# Fitting a Minibinder to SecB

How can one small protein satisfy exposed backbone, oily side chains and charged groups all at once? Each asks for a different partner, and burying a polar group without one carries a cost. That was the problem posed by this site on SecB, the protein-export chaperone of Gammaproteobacteria.

The target sequence: MNIQIKGSVLDFFKLEKSNWVDESLSDDKCNGELSFGFTPEFYDDSKAYDIVFNMKFNHREGIEFTMMYRAQFITDDVITDEFKESPFVFVNSPAIAYPFLRAYVSNVLLMSGYEPMMLPTINFQKLYKDKQAKDKMSSNTL

The starting binder, 77 residues long: SNYEEYVAVFDKNGNFIAAYTMDEFSRKYGVDRKEPQEWFVMREDAKQYYIFTDLDGNVMYFQILDREELERLLAQQ

Every complex here was modeled, and every binding outcome was predicted from those models rather than measured. Each round changed the best binder so far, which we'll call the reference, and only an improvement was carried forward.

## The strands and their neighbors

Round one put histidine in place of Met42, a third-strand residue that lay against SecB's Leu34, Pro120 and Ile122. The takeaway was that predicted binding held steady. Histidine kept no lasting contact, but the binder shifted, bringing its Phe40 onto the target's Glu33 and its Val41 onto Pro120, perhaps in compensation.

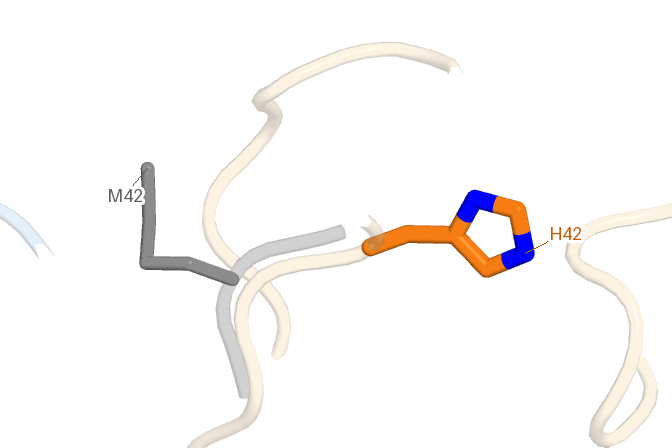
Histidine in place of Met42, with the old side chain gray, the new one orange, and no target residue (otherwise blue) close enough to draw. These views use one predicted model apiece and draw its polar contacts as dashes; the discussion ignores those that don't recur across predictions.

Round two put arginine in place of Glu38, isoleucine in place of Met42 and phenylalanine in place of Tyr50. Glu38 had grazed SecB's Phe36 and Gly37, while Tyr50 had touched its Leu127 and hydrogen-bonded to Asp130. Incorporating these changes reduced predicted affinity. No reliable pose emerged, although losing the tyrosine hydroxyl was one plausible cost.

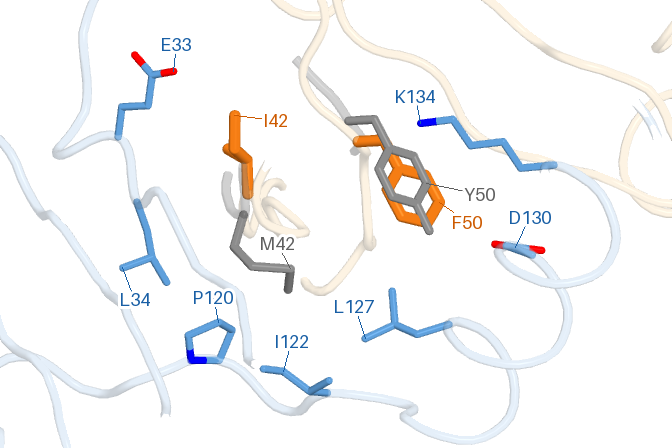
Isoleucine and phenylalanine in place of Met42 and Tyr50, with SecB's Leu34, Ile122 and Asp130.

Next came asparagine in place of Lys34, tryptophan in place of Phe40 and lysine in place of Tyr50. Lys34 had no regular partner, but Phe40 had paired backbones with SecB's Phe36 and touched its Ile122 and Leu127. Under these changes, the modeled interface became far weaker. The pose was uncertain, and altering two aromatic residues may have spoiled the packing.

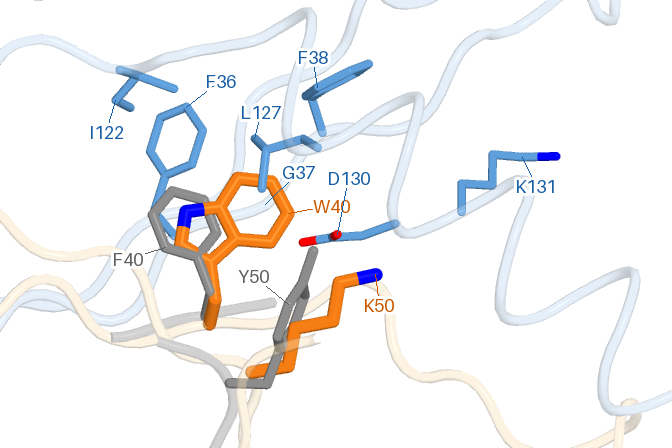
Tryptophan and lysine in place of Phe40 and Tyr50, with SecB's Phe36, Leu127 and Asp130.

Round four put lysine in place of Gln48, which had hydrogen-bonded from the fourth strand to the backbone of SecB's Asn123. Here, predicted binding deteriorated sharply. No dependable pose remained, possibly because a charged amine was a poor substitute for a neutral amide.

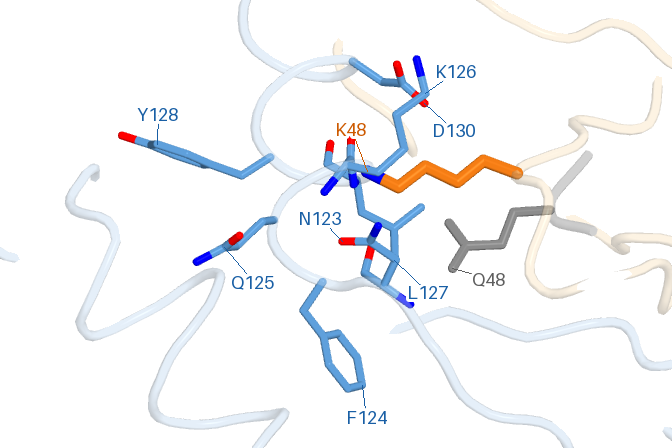
Lysine in place of Gln48, overlaid on the earlier pose, with SecB's Asn123 and Lys126.

Round five combined tyrosine in place of Lys12, methionine in place of Phe40 and valine in place of Ile64. Lys12 had brushed SecB's Cys30; Ile64 had made a backbone hydrogen bond to its Lys126 and rested on Asp130 and Lys134. Incorporating the trio lowered computed affinity. With no trustworthy pose, the loss could not be traced to any one change.

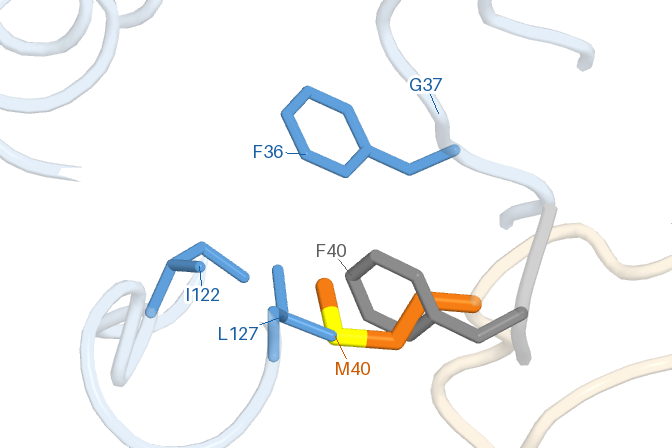
Methionine in place of Phe40, with SecB's Phe36, Ile122 and Leu127.

Then came threonine in place of that same fifth-strand Ile64, alone. Under this change, the predicted interface became far weaker. The pose was unresolved, but a smaller, more polar side chain probably covered the target's helix less well.

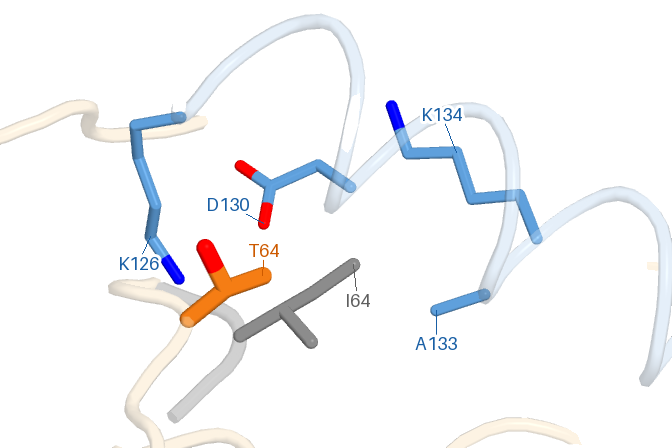
Threonine in place of Ile64, overlaid on the earlier pose, with SecB's Lys126, Asp130 and Lys134.

Round seven put isoleucine in place of Ser26, tryptophan in place of Met42 and lysine in place of Glu69. Ser26 had skimmed SecB's Met137, and Glu69 its Lys126. The upshot was poorer predicted binding. Without a settled pose, crowding by tryptophan and repulsion between lysines remained guesses.

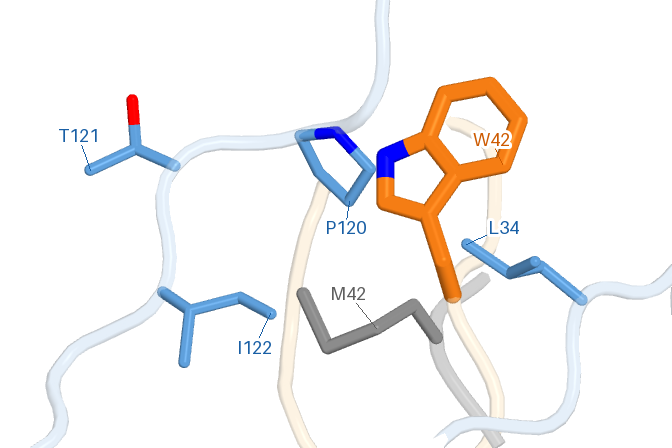
Tryptophan in place of Met42, with SecB's Leu34, Pro120 and Ile122.

Round eight put leucine in place of Tyr3, alanine in place of Val41 and arginine in place of Glu44. Only Val41 had even light contact, with SecB's Glu33 and Leu34. Incorporating these changes greatly reduced expected affinity. No clear pose emerged, and the old contacts did not explain the loss.

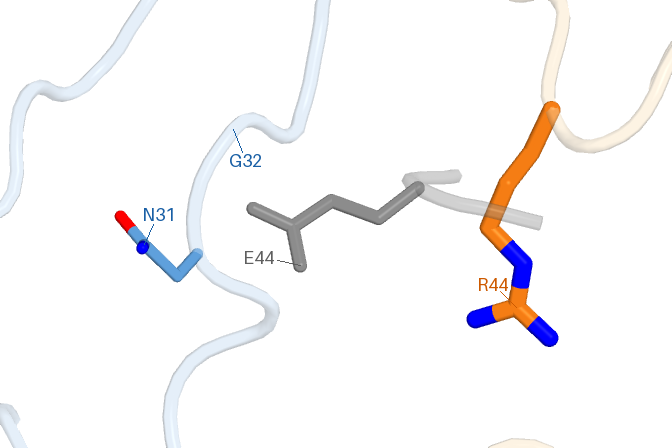
Arginine in place of Glu44, overlaid on the earlier pose, with SecB's Asn31 and Gly32.

## Along the target's helix

Round nine put tyrosine in place of Glu5, a loop residue resting on SecB's Ala133. Under this change, the predicted interface became stronger, and the variant became the reference. Tyrosine kept that contact, and the binder's Glu69 gained a salt bridge to the target's Lys129. A ring plausibly suited alanine's methyl group better than a carboxylate had.

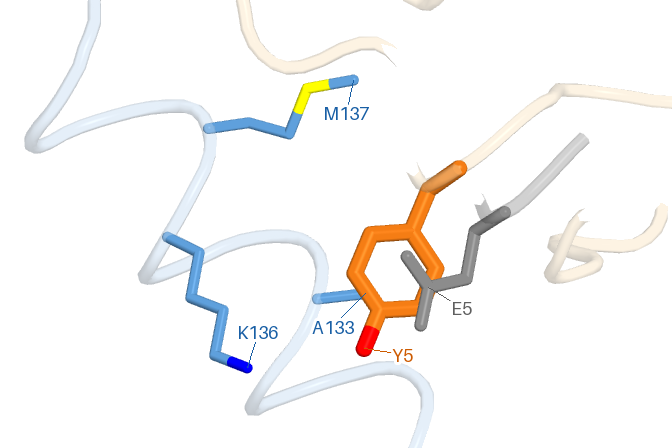
Tyrosine in place of Glu5, with SecB's Ala133, Lys136 and Met137.

Next was glutamate in place of Leu65, a fifth-strand residue just reaching SecB's Lys126. The takeaway was a steep decline in predicted binding. The binder could not be placed reliably; perhaps the charge disturbed its own fold.

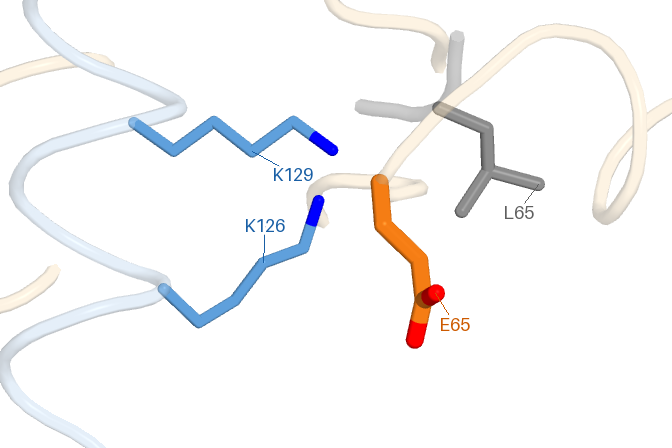
Glutamate in place of Leu65, overlaid on the earlier pose, with SecB's Lys126 and Lys129.

Round eleven put leucine in place of Asn2, a loop residue without a steady partner. Incorporating it left predicted affinity about the same. Leucine reached SecB's Leu142 and the binder's Glu4 paired with the target's Lys136, but these peripheral contacts apparently added little.

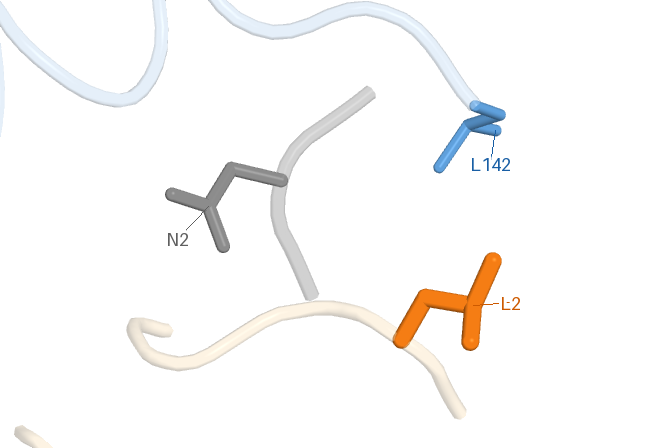
Leucine in place of Asn2, with SecB's Leu142.

Round twelve put asparagine in place of Glu69, which by then bridged from the binder's second helix to SecB's Lys126 and Lys129. Under this change, the modeled interface became weaker. Both salt bridges vanished and the binder moved, suggesting that the negative charge had helped hold it.

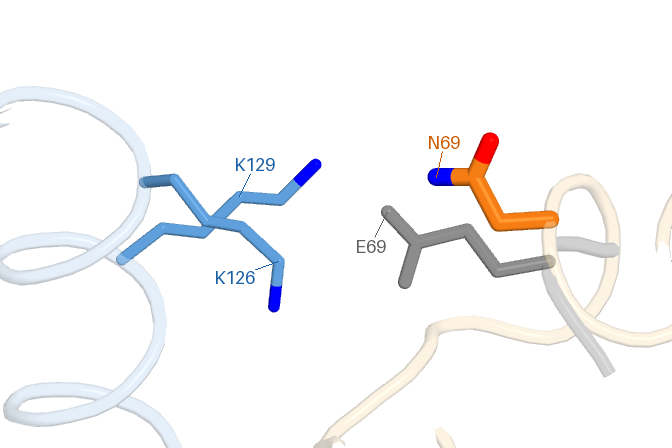
Asparagine in place of Glu69, with SecB's Lys126 and Lys129.

## The third strand and the loops

Round thirteen put leucine in place of Trp39, valine in place of Phe40 and isoleucine in place of Val41. On SecB, Trp39 had covered Ser35, Phe36, Asn54 and Met55, Phe40 had paired with Phe36, and Val41 had touched Glu33. On balance, predicted binding held steady. Leu39 and Val40 made only glancing contact, and the binder's Tyr50 left the target's Leu127. Ile41 settled on SecB's Leu34, possibly offsetting those losses.

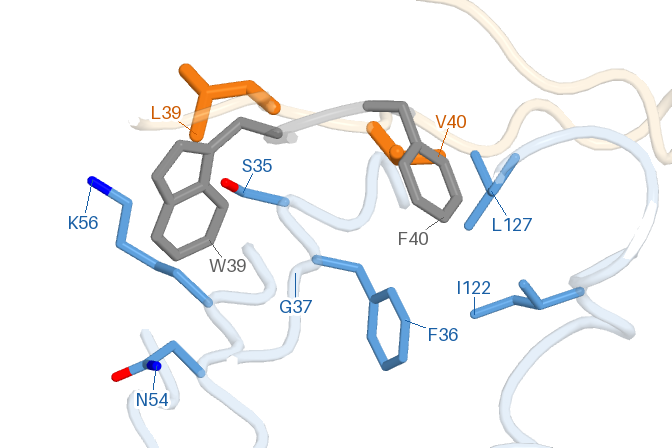
Leucine and valine in place of Trp39 and Phe40, with SecB's Ser35, Phe36 and Leu127.

Then came leucine in place of Arg33, a loop residue grazing SecB's Met137. Incorporating it boosted predicted affinity, making this the reference. Leucine nestled against Met137, likely a better match for that oily side chain. The binder also shifted: its Gln37, Trp39 and Val41 gained the target's Lys134, Ile122 and Pro120, respectively, while its Phe40 left Phe36, Ile122 and Leu127.

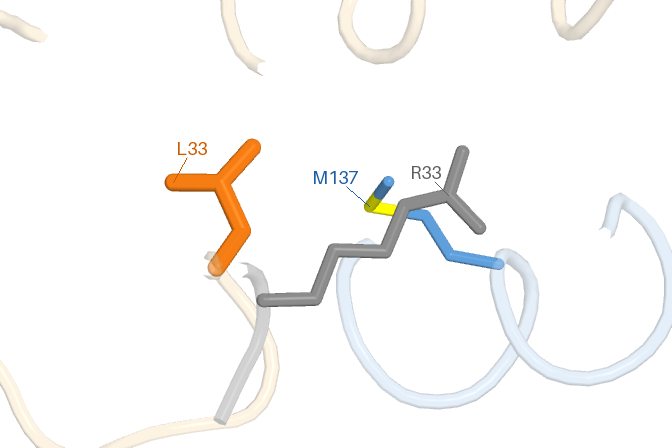
Leucine in place of Arg33, with SecB's Met137.

Round fifteen put asparagine in place of Asp66, a loop residue salt-bridged to SecB's Lys129. Under this change, the predicted interface became neither stronger nor weaker. The contact disappeared, but the binder's Glu69 may have been partner enough for that lysine.

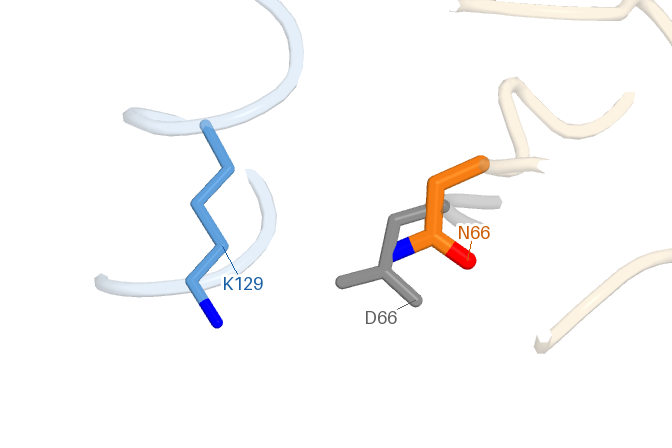
Asparagine in place of Asp66, with SecB's Lys129.

Round sixteen put leucine in place of Trp39, valine in place of Phe40 and methionine in place of Arg43. On SecB, Trp39 had engaged Phe36, Ile122 and Leu127, and Phe40 had touched Asn31 and Gly32; Arg43 had no stable partner. The takeaway was greatly improved predicted binding, and all three changes entered the reference.

Met43 lay among SecB's Leu34, Phe57, Met117, Leu119 and Pro120. The binder's Leu39, Val41 and Met43 paired backbones with the target's Phe36, Leu34 and Gly32, respectively, while Val40 touched its Glu33. A hydrophobic anchor probably helped the strands zip together. The first two changes had brought no gain in round thirteen, but in a different setting, so methionine could not take sole credit.

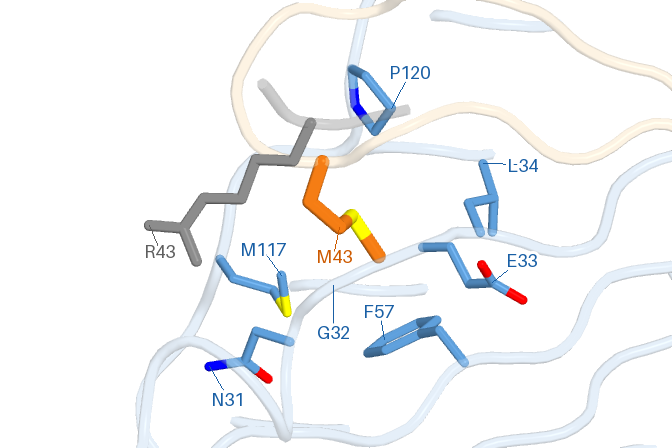
Methionine in place of Arg43, with SecB's Leu34, Phe57, Met117 and Pro120.

Round seventeen put phenylalanine in place of Met43, within that hydrophobic cluster. Incorporating it did not appreciably alter predicted affinity. The ring kept the backbone bond and nearly the same neighbors, while the binder's Lys34 gained a hydrogen bond to the backbone of SecB's Lys134. The cluster seemed to accept either nonpolar shape.

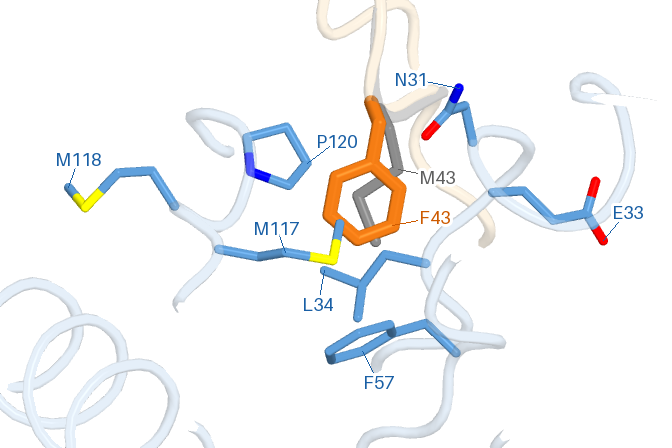
Phenylalanine in place of Met43, with SecB's Leu34, Phe57 and Met117.

## The whole interface

The best design came from round sixteen and was predicted to bind far better than the start. It carried Tyr5, Leu33, Leu39, Val40 and Met43.

Its sequence: SNYEYYVAVFDKNGNFIAAYTMDEFSRKYGVDLKEPQELVVMMEDAKQYYIFTDLDGNVMYFQILDREELERLLAQQ

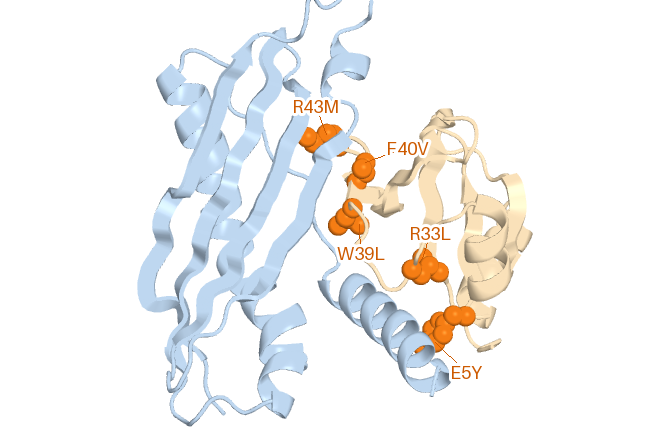
The final complex, with SecB pale blue, the binder pale orange and side chains that differ from the start as orange spheres.

So what did SecB want? The predictions favored a binder strand paired with the target's backbone from Gly32 to Phe36, with nonpolar side chains at binder positions 39 and 41 and methionine or phenylalanine at 43. Along the target's helix, they favored the binder's Tyr5 and Leu33 for packing and its Glu69 for charge, while Asp66 was replaceable. They argued against lysine in place of Gln48, threonine in place of Ile64 and glutamate in place of Leu65. The binder's Tyr50 also looked worth keeping, although it was never changed alone.